Researcher: The target is a DUF2087 domain-containing protein from Actinomycetes. Its site combines a helical patch, nearby loops and an extended stretch toward the C-terminus.

Target sequence: MSDQRVLANFLTADGRLHTIPAKRAKLLVVLDHLAQSFEPGVHYPEAEVNEILTRFHPDYAALRRYLVESLFLTRENGSYWRSGGTVTDGAAADGTEAYGAADA

Starting 90-residue minibinder: MSLEEQLRNVIKRIDKESDGKKGVLYVDGDKVKLKFFKNSPEGYKFVREIKKKVGKAVLFPDFKGLSKEMRKYAIEVAIELYERKLKEEQ

Here is the predicted structure of the unmutated complex.
Amino acid sequence: MSDQRVLANFLTADGRLHTIPAKRAKLLVVLDHLAQSFEPGVHYPEAEVNEILTRFHPDYAALRRYLVESLFLTRENGSYWRSGGTVTDGAAADGTEAYGAADA
Amino acid sequence: MSLEEQLRNVIKRIDKESDGKKGVLYVDGDKVKLKFFKNSPEGYKFVREIKKKVGKAVLFPDFKGLSKEMRKYAIEVAIELYERKLKEEQ
């Protein structure tokens, strides 16, 4: 089953979770989707993590625990950061597209 | 080297080389690559540069902490990245 099909089974049209998946393979797909809300290299206080996760489901504490336990987020000294999962740019890029064309 | 052999080598490198380091797994052309980096702004700048180059990568925390499930997840993502990269280049 593709990741898109898994997400379609567990997300509403507006991107909220109906249910948190019970099977690990499906849970990892959903957790990777949630992890995309966290920029690699950025540190978030717990309150901000909770605010972001609440947008997906009222049980933000369960989602936060799953993300840490499955190694999508790392927690240290009350701070969280993106430490796992896929990172995507939204479009395929190579060094040619990345050179000097960016606006300042 | 076949995809299966490349993935087995990734697992061996995780087991051997990971102490105190984070990892990024990505596909560059037809090769699966694994790079280690420190938890620092310079390390994450490196991850962003790889992401810009190849479009998709998988991050790992300290590899010593990876469960069997996360190792399997990394393999599955590497297969998906490899297949997507080939399709995009055709």

How do they meet?

Modeller: Binder strand 3 pairs with the backbone of target G85 and V87, flanked by binder helices 2 and 3. Every structure and binding verdict here is predicted from a modelled interface, not measured.

Researcher: I'll label target residues as such; the rest are the binder's. Take V47L/K51A in helix 2. V47 has no steady contact, while K51 rests on target V87, T88 and D89.

Modeller: The pair is computed to be neutral, so the parent sequence stays. The pose shifts and L47 reaches target V87, but A51 loses target D89 and L59 loses target P40. Gains and losses may cancel.

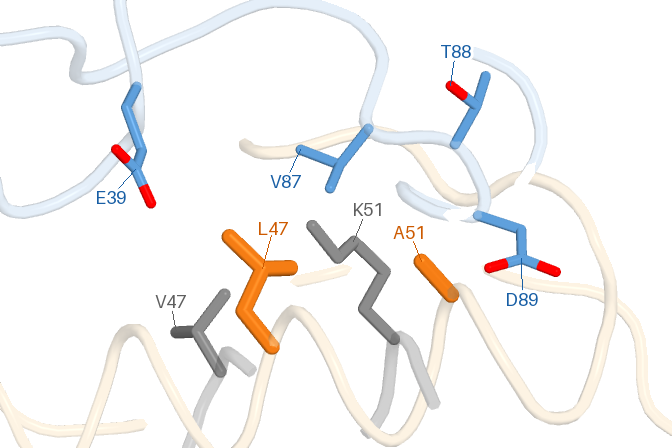
V47L/K51A near target V87, T88 and D89, with old side chains gray, new ones orange and target residues blue. Throughout, dashed lines are the polar contacts of just the one model drawn; the text counts only contacts that most of the models share.

Researcher: And F60R/M70G? F60 in strand 3 grazes target S83, and M70 in helix 3 lies against target L71.

Modeller: This is computed to be strongly unfavorable, with no reliable pose. Glycine probably removes packing and loosens the helix, though arginine may contribute.

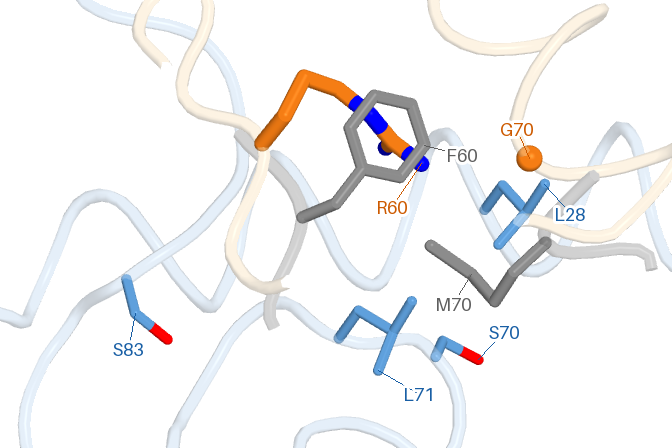
F60R/M70G beside target L71 and S83.

Researcher: Y44L/V54R changes helix 2, where Y44 covers target P40 and G41 and V54 lacks a steady partner.

Modeller: The mutant is computed to be unfavorable, and its placement is uncertain. Leucine may cover that loop less well than a flat ring, but neither mutation is isolated.

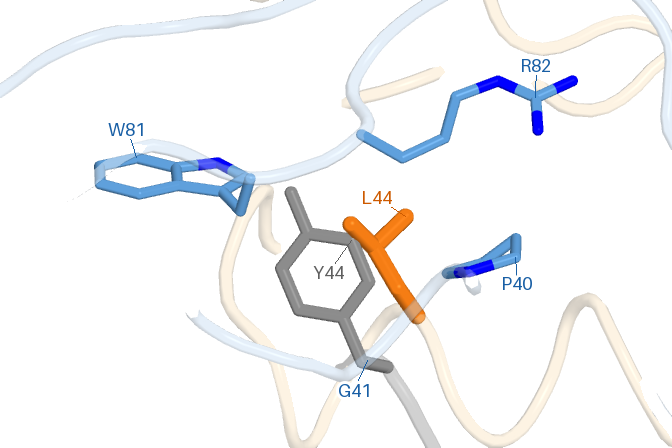
Y44L near target P40 and G41.

Researcher: What about F60Q/E69D? F60 skims target S83, and E69 in helix 3 leans on target R24.

Modeller: Together they are computed to be unfavorable, without a dependable pose. Aspartate might fall short of the arginine, or position 60 may prefer a hydrophobic residue.

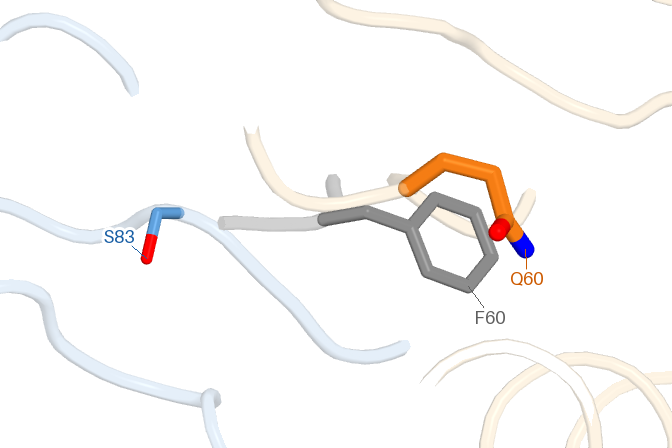
F60Q beside target S83.

Researcher: Consider G55Y/L59H. Loop residue G55 makes a backbone hydrogen bond with target D89. L59 in strand 3 makes one with target G85 and nestles against target P40, G84 and V87.

Modeller: That is computed to be strongly unfavorable. No clear pose emerges. Tyrosine could strain the loop, and polar histidine could fit leucine's nonpolar surroundings poorly.

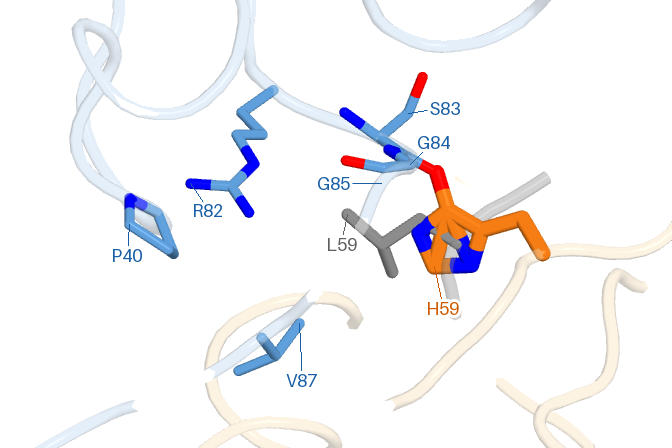
L59H among target P40, G84, G85 and V87.

Researcher: L59E/E88I replaces the same leucine, plus a helix 3 glutamate with no lasting target contact.

Modeller: It is computed to be unfavorable, with the binding mode unresolved. Burying a charge near target P40 and V87 is a plausible cost.

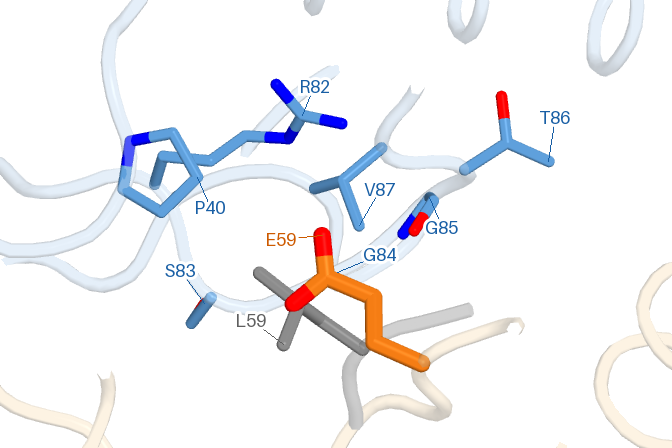
L59E laid onto the parent's pose, near target P40, G85 and V87.

Researcher: How about R48K/G65I? R48 in helix 2 brushes target E39 and P40, and loop residue G65 just reaches target L71.

Modeller: The combination is computed to be unfavorable and has no trustworthy pose. Such faint original contacts don't explain why.

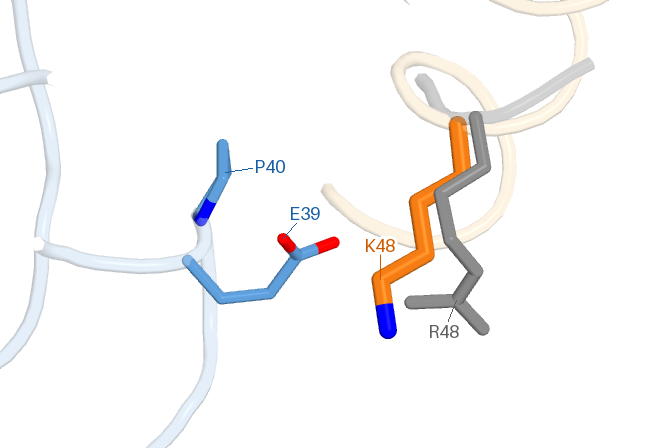
R48K beside target E39 and P40.

Researcher: In K51A/L66E, the lysine lies along target V87, T88 and D89, and the loop leucine grazes target L71.

Modeller: This mutant is computed to be favorable and becomes the parent sequence. A51 keeps target V87 and T88, and E66 still grazes target L71. V47 now meets target V87 and R48 forms a salt bridge with target E39, although L59 leaves target P40. Alanine may let helix 2 settle closer, but the credit belongs to the pair.

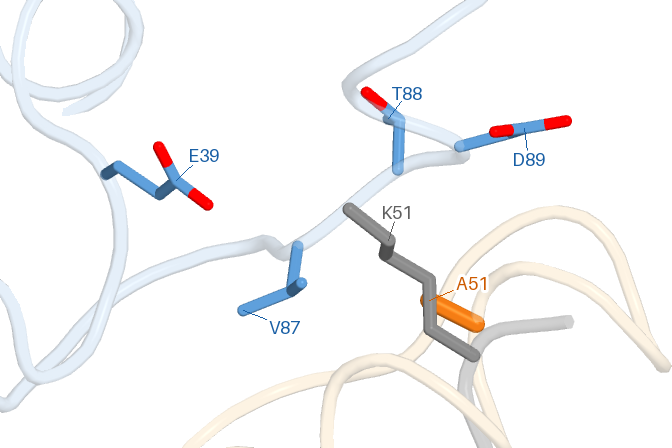
K51A near target E39, V87, T88 and D89.

Researcher: From there, L59E/E66D? L59 now touches target S83, G84 and V87 and bonds to target G85. E66 hardly meets target L71.

Modeller: The change is computed to be strongly unfavorable, leaving no convincing pose. Both mutants carrying L59E suffer, which suggests that charge suits this position poorly.

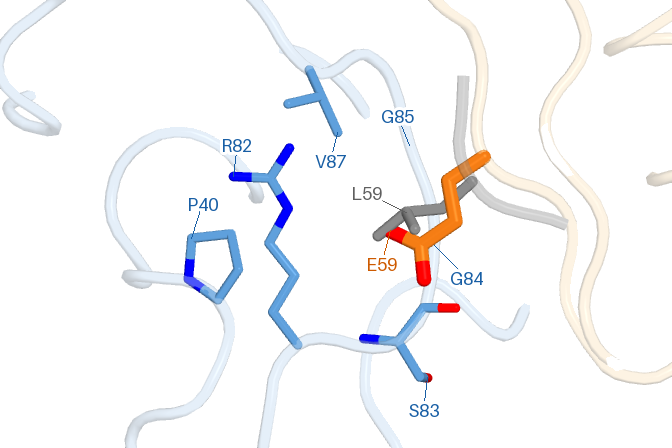
L59E among target S83, G84, G85 and V87.

Researcher: What of V47M/A57W? V47 touches target V87, and A57 in strand 3 pairs with that residue's backbone.

Modeller: They are computed to be unfavorable. M47 meets target P40, and W57 keeps the backbone bond while adding packing against target V87. But the pose shifts, costing E69 its salt bridge to target R24 and V77 its contact with target T86. The added bulk may displace helix 3.

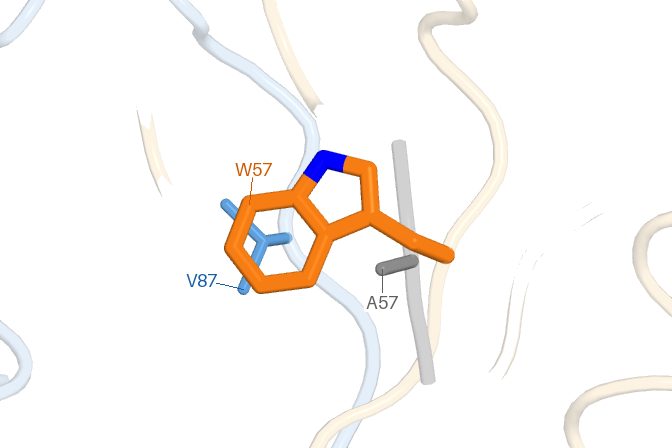
A57W beside target V87.

Researcher: And G55S/Y73E? G55 now skims target V87 through D89. Y73 in helix 3 rests on target L28, V29 and D32, hydrogen bonding to the aspartate.

Modeller: This pair is computed to be unfavorable. S55 makes only glancing contact and E73 has no steady partner. In the shifted pose, N39 bonds to target W81, but E69's salt bridge goes. Glutamate lacks the ring and is probably repelled by target D32.

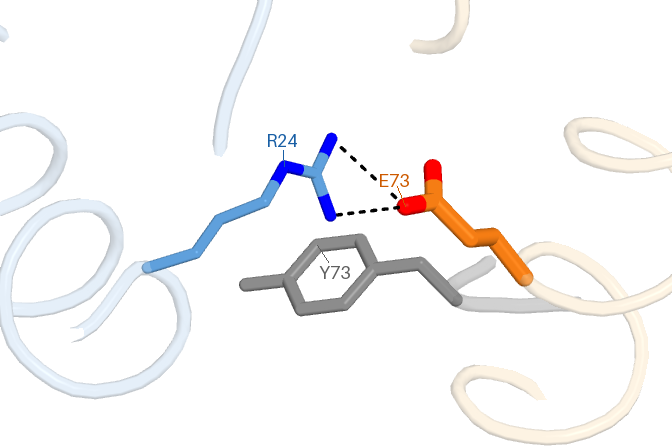
Y73E with target R24, the old binder laid onto the new pose.

Researcher: A51K/L59I alters the alanine against target V87 and T88 and the leucine against target S83, G84 and V87.

Modeller: The result is computed to be neutral, and the parent sequence stands. I59 keeps leucine's contacts. K51 bonds to the backbone of target T88 and bridges to target E39, while R48 loses its own bridge there. That may be an even trade, despite added contacts from K22 and N39.

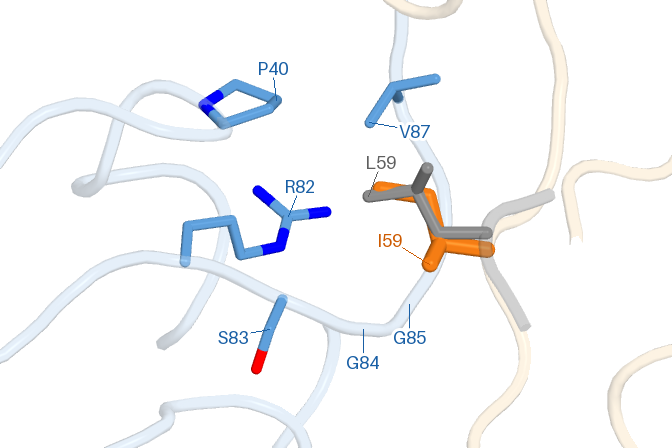
L59I near target S83, G84, G85 and V87.

Researcher: What happens with F60P/Y73V? F60 has no steady contact here, while Y73 covers target L28, V29 and D32.

Modeller: It is computed to be strongly unfavorable, with no settled placement. Proline may distort the end of strand 3, and valine offers neither tyrosine's reach nor its hydroxyl.

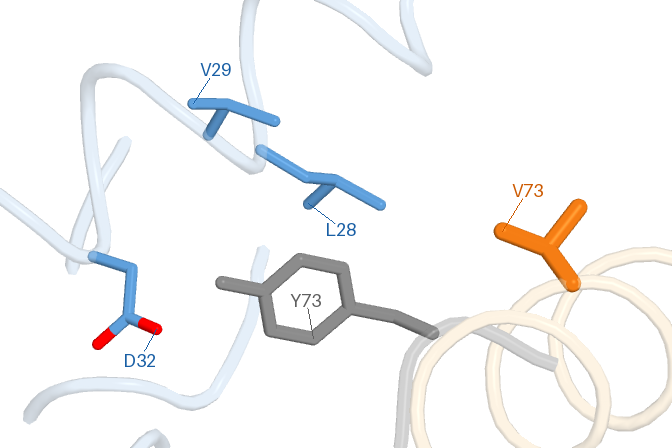
Y73V laid onto the parent's pose, beside target L28, V29 and D32.

Researcher: Take V47L/E80D. V47 contacts target V87, and E80 in helix 3 sits near the like charge of target D3.

Modeller: These mutations are computed to be favorable, and both carry forward. L47 spans target P40 and V87, and D80 has no steady contact. P61 gains target S83, and M70 gains target G84. Fuller packing and less repulsion could both help, though V47L alongside K51A gives no gain in the starting design.

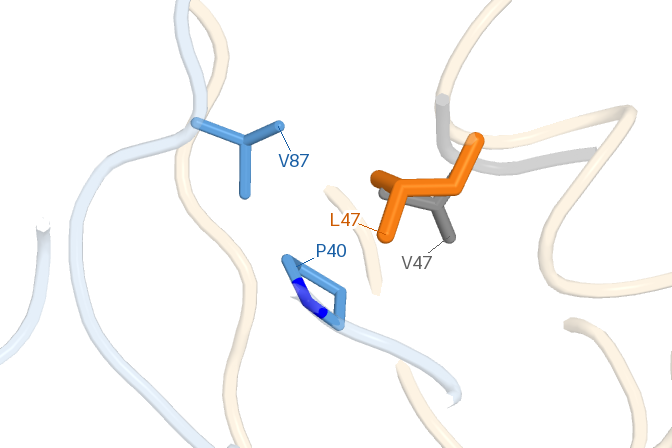
V47L with target P40 and V87.

Researcher: What does A51K/L59I do in this parent sequence? A51 touches target V87 and T88; L59 touches target S83 and G84 and bonds to target G85.

Modeller: Here it is computed to be strongly unfavorable. K51 bridges to target E39 and I59 adds target P40 and V87, but the binder shifts. L47 loses target V87, and the new P61 and M70 contacts vanish. Since the same pair is neutral earlier, crowding with the larger L47 is plausible.

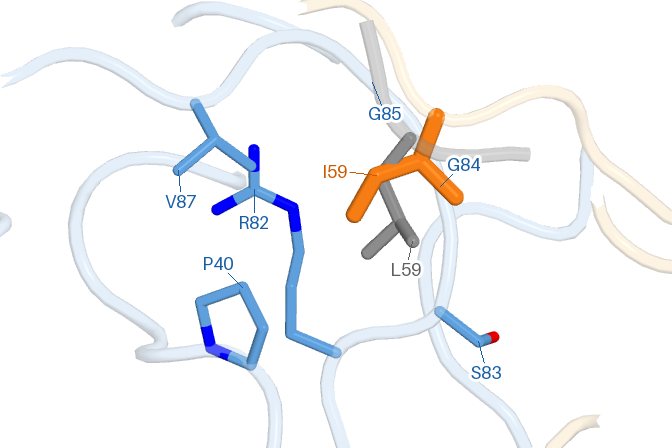
L59I among target P40, S83, G84 and V87.

Researcher: And Y73K/V77A in helix 3? Y73 engages target L28, D32 and F72, and V77 sits against target T86.

Modeller: The mutant is computed to be strongly unfavorable. Neither new residue holds a contact. The pose moves, bringing L81 and K85 onto the target but breaking K56's packing and E69's salt bridge. The ring and valine probably seat this helix.

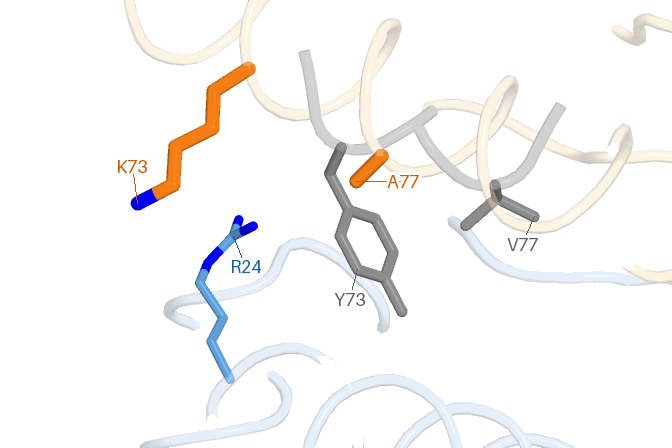
Y73K/V77A with target R24, the old binder laid onto the new pose.

Researcher: How does I14M/F60L fare? I14 in helix 1 has no steady target partner, and F60 brushes target S83 and G84.

Modeller: It is computed to be favorable and becomes the parent sequence. M14 stays off the interface, L60 grazes target S83, and M70 gains target G85. These contacts explain little; packing within the binder may improve.

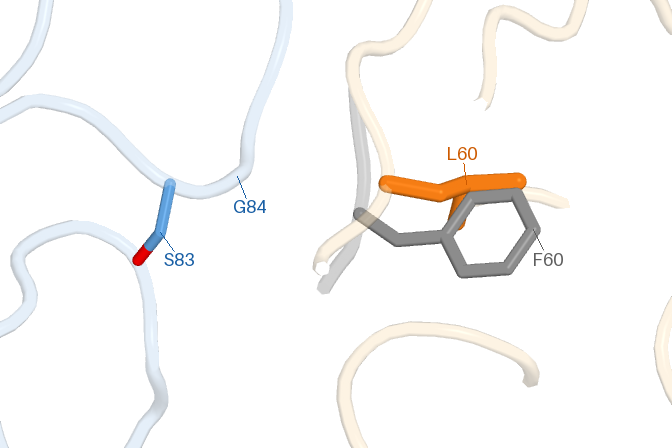
F60L near target S83 and G84.

Researcher: Which design ranks highest overall?

Modeller: The one carrying I14M/V47L/K51A/F60L/L66E/E80D. It is computed to be far more favorable than the start, with a confidently predicted interface.

Its sequence: MSLEEQLRNVIKRMDKESDGKKGVLYVDGDKVKLKFFKNSPEGYKFLREIAKKVGKAVLLPDFKGESKEMRKYAIEVAIDLYERKLKEEQ

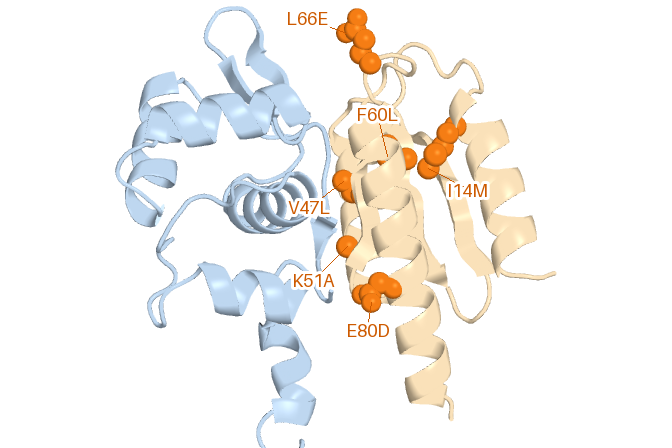
The final complex, with the target pale blue, the binder pale orange and side chains differing from the start as orange spheres.

Researcher: So what does this target want from a binder?

Modeller: The predictions favor backbone pairing from G55, A57 and L59 to target D89, V87 and G85, with a hydrophobic side chain at 59, preferably leucine. In helix 2 they favor aromatic Y44 over target P40 and G41, aliphatic L47 with small A51 against target V87, and positive R48 opposite target E39.

In helix 3 they favor acidic E69 at target R24, Y73 packing against target L28 and F72 while bonding to target D32, and nonpolar M70 and V77 along target G84 through T86.

They argue against charge or histidine at 59, polar residues or proline at 60, bulk at 57, and losing the ring at 73. Each warning comes from paired mutations, and a pair tolerated in one parent sequence can be costly in another.